Interviewer: The target is the ribosomal processing cysteine protease Prp from Mycoplasmatota.

Target sequence: MTKATFDYQIPESIRFEIVGHAHFAKKGQDIVCSAISTAVFTTLNLLDNILEKEQYQLNSDEQKGIIQYAIKEPHEIVIKIVDNLYRILAMIAEDYPNNLKLTKKIAQN

Starting minibinder: MSEEEFKEYLDDFVDDLDDMLEEYDDDDDDDDDDANPEVRLLRLLKINAENALEAMEEFFKEKA

Predicted starting complex, target first:
Amino acid sequence: MTKATFDYQIPESIRFEIVGHAHFAKKGQDIVCSAISTAVFTTLNLLDNILEKEQYQLNSDEQKGIIQYAIKEPHEIVIKIVDNLYRILAMIAEDYPNNLKLTKKIAQN
Amino acid sequence: MSEEEFKEYLDDFVDDLDDMLEEYDDDDDDDDDDANPEVRLLRLLKINAENALEAMEEFFKEKA
């Protein structure tokens, strides 16, 4: 099971975390894991082309399958990019709830 | 990956996904693709890649 958390609680910041995604490791029957990894990889490459290194922090641990990304003061287009990843993962989680658990944290009031 | 390399990768990926999706159209009796989870998954990946291409064009247009 992959767990994805998108955290918008801090004003003018975006954080997201993907845990339990398997990349490079064969799963035998896990087309869903491949799709999640592809969507995440595509987003990371897109952000790498758009963000300067001073604008974000990326922590990854291939063996634990952890990706942690934090962006401070994101441009409007960056916000759209992260929201797109959230929406894609949400549609995957709807069809495959046993493979992906998705959480979005927002500031209320 | 460089801007040009990433754009080319995404273009090729979209083409590959289109080819895969066309094979499902030929196999279905009643064109009920939305009921097939694998077809839905391929469509989501295509949408994600197309959205990434759009974002690249928008961002780099503003930098020019």
């Amino acid at each position: 099971m992959t767990k994805a958390t998108f955290d918008y609680q801090i004003p003018e910041s975006i954080r997201f975390e993907i845990v339990g995604h398997a990349h490079f490791a064969k799963k035998g029957q896990d087309i869903v894991c491949s799709a999640i990894s592809t969507a995440v990889f595509t987003t990371l490459n897109l952000l790498d082309n758009i963000l300067e290194k001073e604008q974000y922090q990326l922590n990854s641990d291939e063996q634990k399958g952890i990706i942690q990304y934090a962006i401070k003061e994101p441009h409007e287009i960056v916000i759209k990019i992260v929201d797109n990843l959230y929406r894609i993962l949400a549609m995957i989680a709807e069809d495959y709830p046993n493979n992906l658990k998705l959480t979005k944290k927002i500031a209320q009031n | 990956m460089s801007e040009e390399e990433f754009k080319e990768y995404l273009d090729d990926f979209v083409d590959d996904l289109d080819d895969m999706l066309e094979e499902y159209d030929d196999d279905d009796d009643d064109d009920d693709d939305d009921a097939n989870p694998e077809v839905r998954l391929l469509r989501l990946l295509k949408i994600n890649a197309e959205n990434a291409l759009e974002a690249m064009e928008e961002f780099f247009k503003e930098k020019a």

Designer: Every structure and binding outcome here comes from computation rather than experiment.

Interviewer: Is binding preserved, improved or reduced following L41I/L44F/N48S?

Designer: Reduced, by prediction. In the starting binder, L41 touches the target's I31, A35 and I92, L44 meets M91, and N48 hydrogen-bonds to N84. The mutant cannot be placed reliably, so the cause is unclear, and the start remains the incumbent.

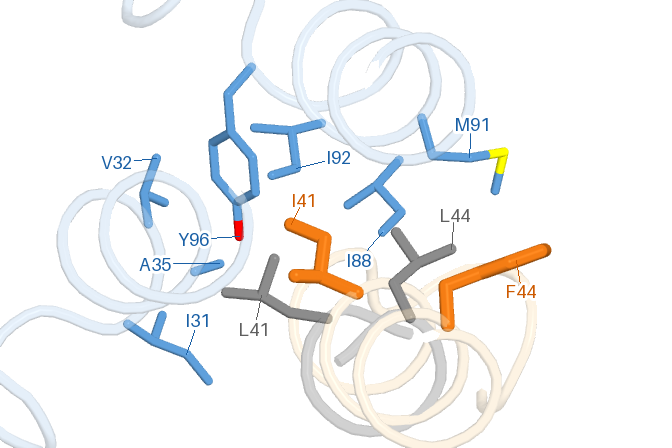
L41I and L44F near target I31, A35, M91 and I92, with old side chains gray, new ones orange and target residues blue. In every panel, a dashed line is a polar contact in that particular model; the text goes by what most predictions agree on, which may be fewer bonds.

Interviewer: Is binding impaired by F6R/A52E?

Designer: Yes, it is predicted to be, again with no trustworthy placement. Binder F6 rests against the target's T42, N45 and L46, and A52 grazes T42 and L46. Charges may be unwelcome beside that leucine.

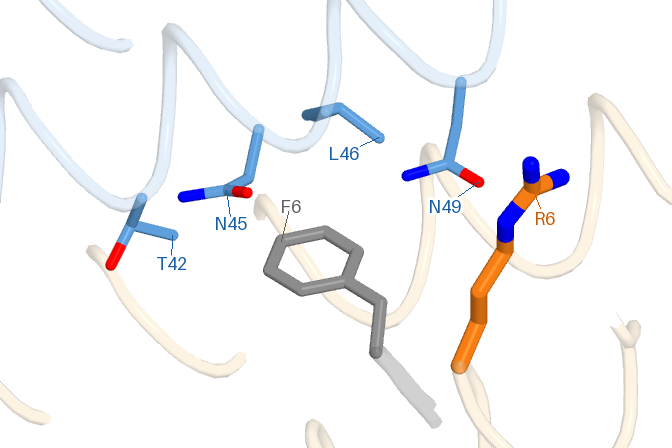
F6R, overlaid on the earlier design's pose, with target T42, N45, L46 and N49.

Interviewer: In which direction does A55F push binding?

Designer: Sharply upward in the prediction, making this the incumbent. On the binder's second helix, alanine reaches only the target's L46 and I81. Phenylalanine adds I77, K80 and N84, probably filling vacant, largely hydrophobic space. Binder E58 also gains a salt bridge to target K80.

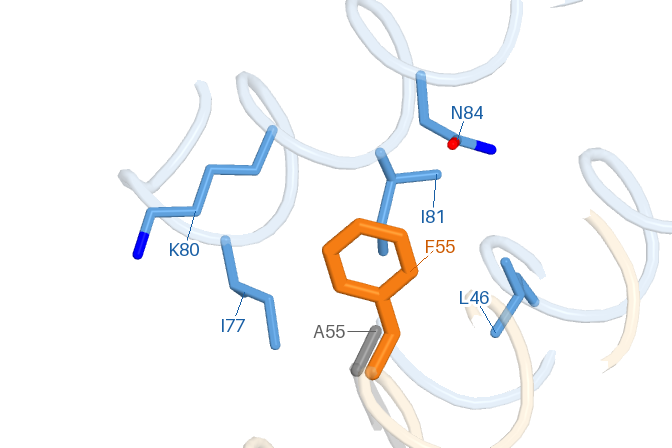
A55F with target L46, I77, K80, I81 and N84.

Interviewer: Does E38A/L45I/F59L damage the interface?

Designer: Yes, predicted binding suffers badly. Binder A38 gains a backbone hydrogen bond to target Y96, and L59 keeps target I50 and I77. But I45 loses target T38, and the binder's E58 salt bridge disappears. The blame can't be divided.

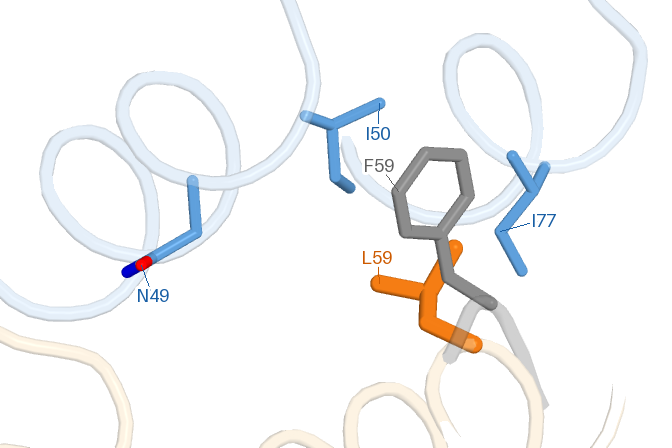
F59L with target N49, I50 and I77.

Interviewer: Is complex formation favoured or disfavoured by M1L/F60W?

Designer: Disfavoured, as modelled. Binder L1 gains a backbone hydrogen bond to target N49, but residues 56 and 60 lose touch with that asparagine, and F55 with target I77. The bulky tryptophan may unsettle this end of the helix.

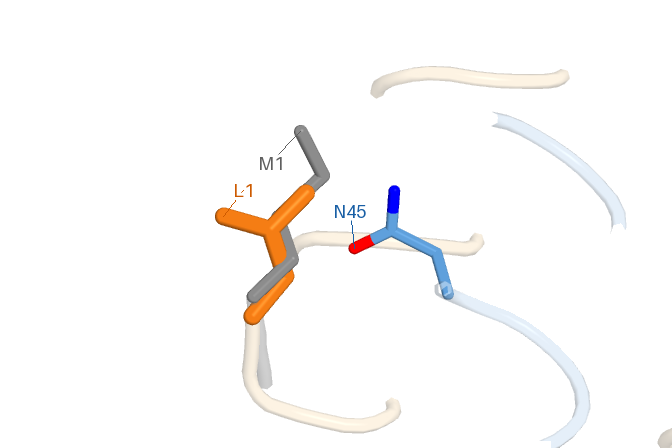
M1L with target N45.

Interviewer: If you tried F13I/F59W, what would you anticipate?

Designer: Essentially no change in predicted binding, so the incumbent stays. Binder I13 only skims target T38, where phenylalanine sat snugly, while W59 keeps target I50 and I77 and adds H75. Both changes may be harmless, or they may cancel.

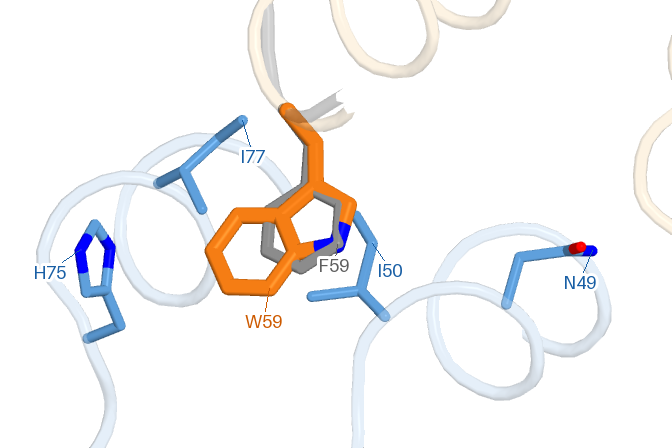
F59W with target N49, I50, H75 and I77.

Interviewer: Does L45F/N51S/E58I preserve, improve or reduce binding?

Designer: It greatly reduces predicted binding. Binder F45 adds target S34 to A35 and T38, but residues 48 and 51 both lose their hydrogen bonds to target N84, and I58 cannot form a salt bridge with K80. Those polar losses plausibly outweigh the added packing.

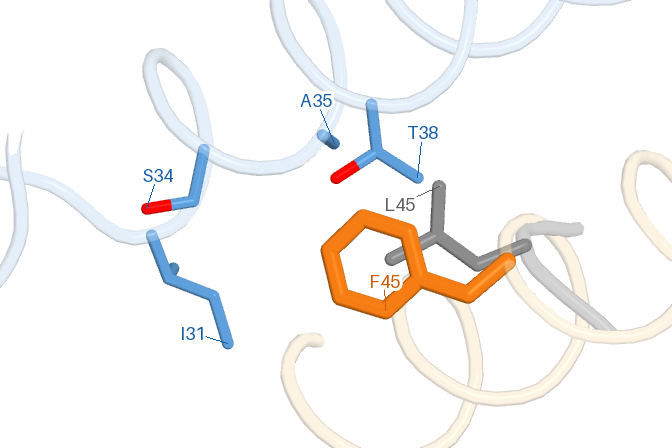
L45F with target I31, S34, A35 and T38.

Interviewer: Does E3F/L45M/K63R impair binding?

Designer: No, it's predicted to be preserved, and the incumbent stands. Binder residue 3 still has a backbone hydrogen bond to target N49, which needs no particular side chain. M45 keeps target A35 but loses T38, and residue 63 makes no lasting contact either way.

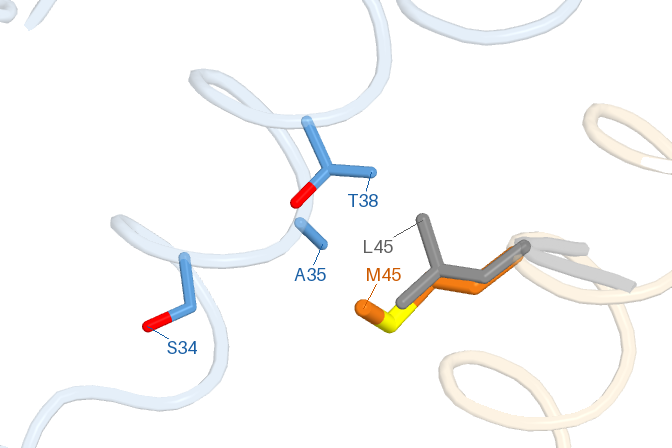
L45M with target S34, A35 and T38.

Interviewer: Which way does E3D/F55M push binding?

Designer: Steeply downward, as computed. Binder D3 retains the backbone bond, but M55 no longer reaches target L46, and F59 slips off target I77. I suspect flexible methionine fills the space less well than a broad ring, though the mutations aren't separated.

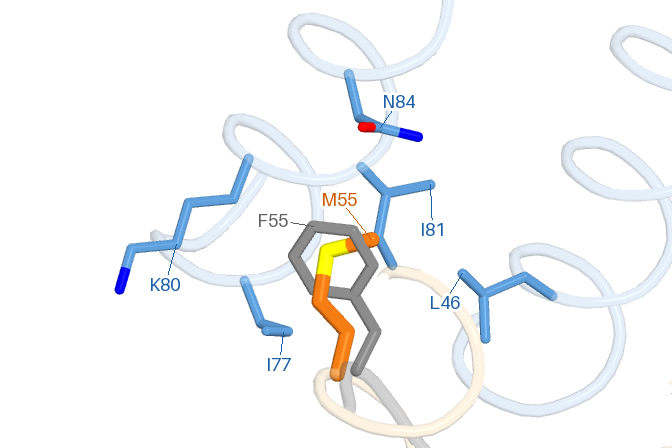
F55M with target L46, I77, K80, I81 and N84.

Interviewer: Can you tell me whether S2N/N48D damages the interface?

Designer: It doesn't; predicted binding benefits, and this becomes the incumbent. Binder residue 2 still only brushes target N49, and D48, like asparagine, hydrogen-bonds to target N84 and touches I88. Binder M1 gains a backbone bond to N49, but such similar contacts hardly explain the improvement.

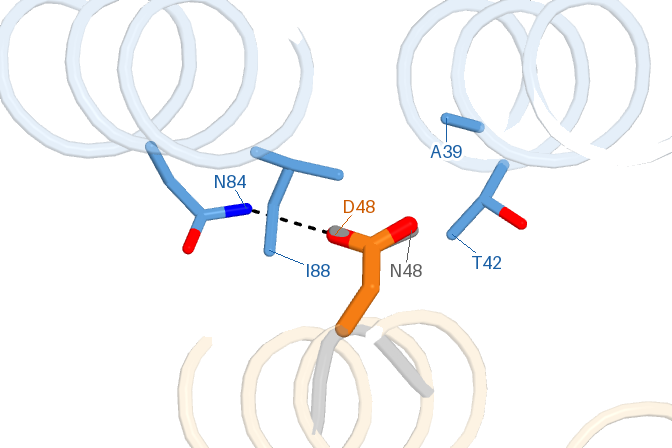
N48D with target A39, T42, N84 and I88.

Interviewer: Does Y9F/L41Q favour or disfavour the complex?

Designer: It strongly disfavours it in the prediction. Binder residue 9 keeps its contact with target F41. Binder Q41 gains a hydrogen bond to the target's D95 but gives up V32, A35 and I92. A polar amide probably suits that greasy patch poorly.

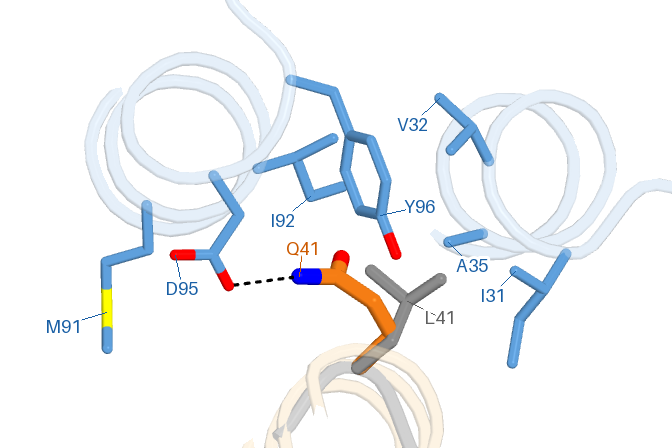
L41Q with target I31, V32, A35, M91, I92, D95 and Y96.

Interviewer: What would you anticipate from L45Y/M56Y?

Designer: A large predicted decline. Binder Y45 adds a hydrogen bond to the backbone of target A35, and Y56 keeps target L46 and N49. Yet binder L41 loses target I92, A52 loses L46, and M1 loses F41. The bigger rings may prop the surfaces apart.

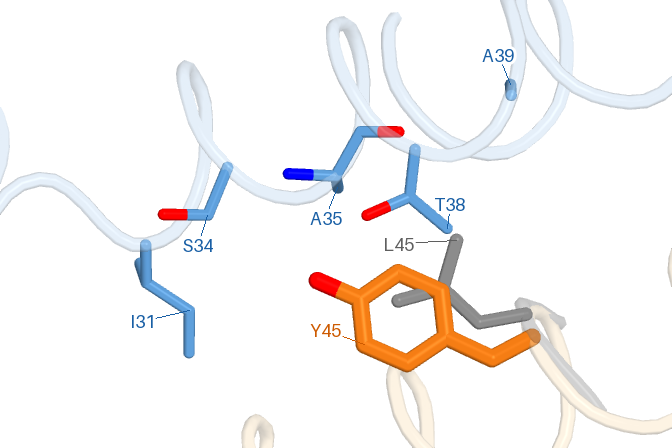
L45Y with target I31, S34, A35, T38 and A39.

Interviewer: Is binding preserved, improved or reduced with A52Y/F55L?

Designer: Greatly reduced, by prediction, and no dependable arrangement emerges. Binder A52 and F55 both lie against target L46 in the incumbent. Tyrosine may crowd that spot, while leucine sacrifices the ring that helped earlier.

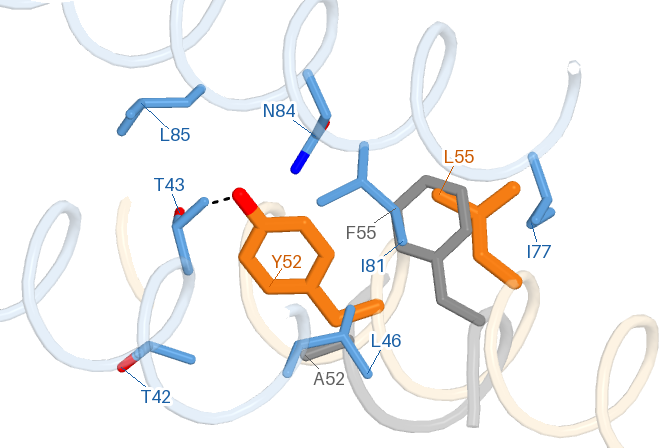
A52Y and F55L with target T42, L46, I77, I81 and N84.

Interviewer: Is binding impaired by A35R/L44A/I47L?

Designer: Not at all; it's predicted to be enhanced, and this mutant takes over as incumbent. Binder residue 35, in a loop, still has no stable contact. A44 keeps target M91, while L47 engages target I88 and M91, which isoleucine didn't. Shrinking one side chain may let its neighbour settle onto this hydrophobic surface, though no mutation is isolated.

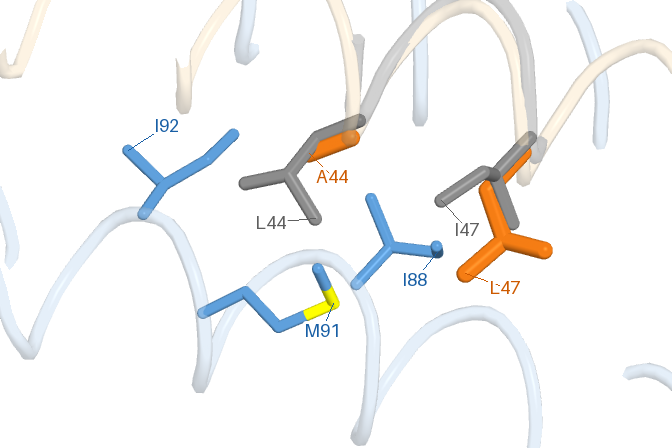
L44A and I47L with target I88, M91 and I92.

Interviewer: In which direction does L41V/D48F/E62L move binding?

Designer: Far downward, as modelled. Binder F48 adds target A39 and T42, and L62 reaches target I77. But the shorter V41 keeps only target Y96, abandoning I31, A35 and I92. New contacts elsewhere apparently don't make up for that, and the ring at 48 may carry its own cost.

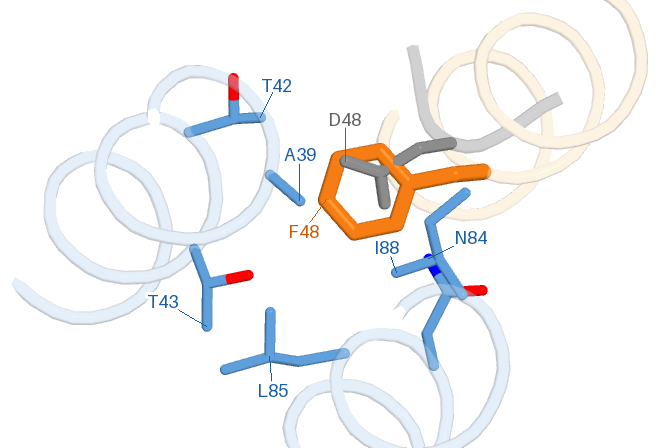
D48F with target A39, T42, N84 and I88.

Interviewer: Would F60D damage the interface?

Designer: No, predicted binding holds, and the incumbent is kept. Binder residue 60 loses target N49, and F59 loses target I77, so neither contact seems essential. That also cautions against blaming the earlier M1L/F60W decline on residue 60's lost contact.

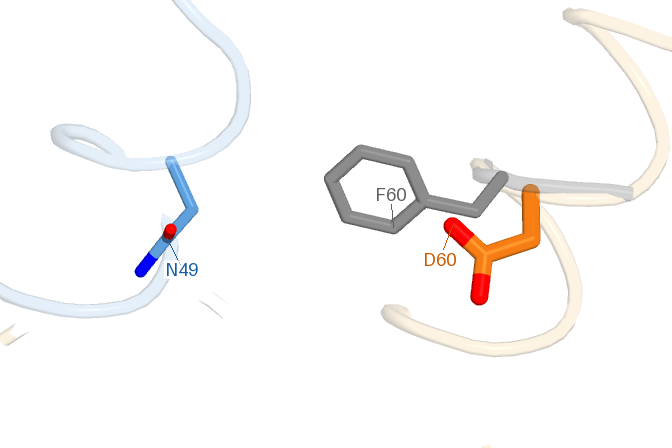
F60D with target N49.

Interviewer: Is complex formation favoured or disfavoured by E3L/E38S/N51A?

Designer: Disfavoured, as computed. Binder L3 keeps the backbone bond to target N49, and S38 gains one to target Y96, but A51 cannot supply asparagine's hydrogen bond to target N84. That loss is a plausible cause, echoing the mutant containing N51S.

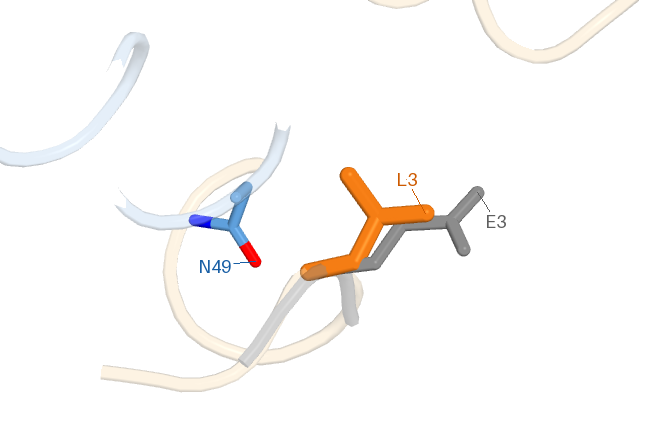
E3L with target N49.

Interviewer: If you tried F13L/A52S, what would you expect?

Designer: Essentially no change in predicted binding. Binder L13 still meets target T38, and S52 still meets target L46. Serine is probably small enough to fit where glutamate and tyrosine may not. The incumbent stays.

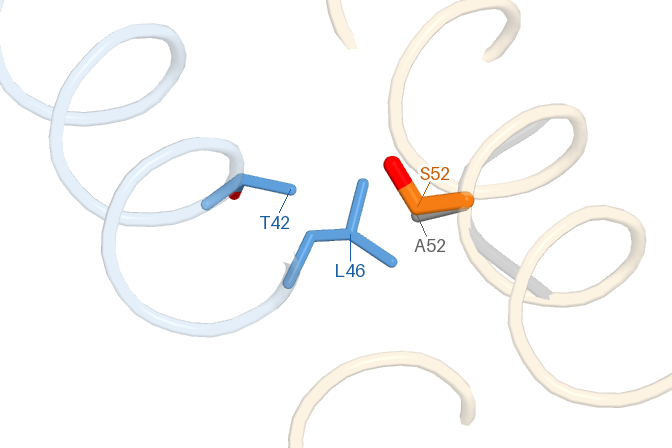
A52S with target T42 and L46.

Interviewer: Which design comes out best overall?

Designer: The one carrying S2N/A35R/L44A/I47L/N48D/A55F. It is predicted to bind far better than the start, with a confidently modelled interface.

Its sequence: MNEEEFKEYLDDFVDDLDDMLEEYDDDDDDDDDDRNPEVRLLRALKLDAENALEFMEEFFKEKA

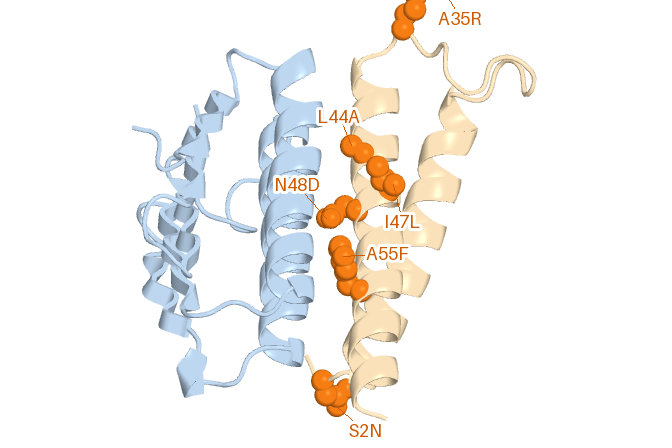
The final complex, with the target pale blue, the binder pale orange and side chains that differ from the start as orange spheres.

Interviewer: What does this target want from a binder?

Designer: The predictions favour a helix laying hydrophobic side chains along the target's helices. The clearest case is phenylalanine at binder position 55, against target L46, I77 and I81. They also favour leucine at 41 for target I31, A35 and I92, and leucine at 47, beside alanine at 44, for target I88 and M91. Binder F6 and L45 cover target L46 and A35 respectively, with methionine tolerated at 45.

Among polar contacts, they favour binder D48 and N51 hydrogen-bonding to target N84, and E58 pairing with target K80. Binder R40 pairs with target D95, though it is never varied. Binder positions 3, 13 and 60 appear more forgiving.

The predictions argue against shortening position 41 or making it polar, rings at 45 or 48, anything large at 52, and replacing F55 with methionine or leucine. Those warnings come from combined mutations, so each remains an inference.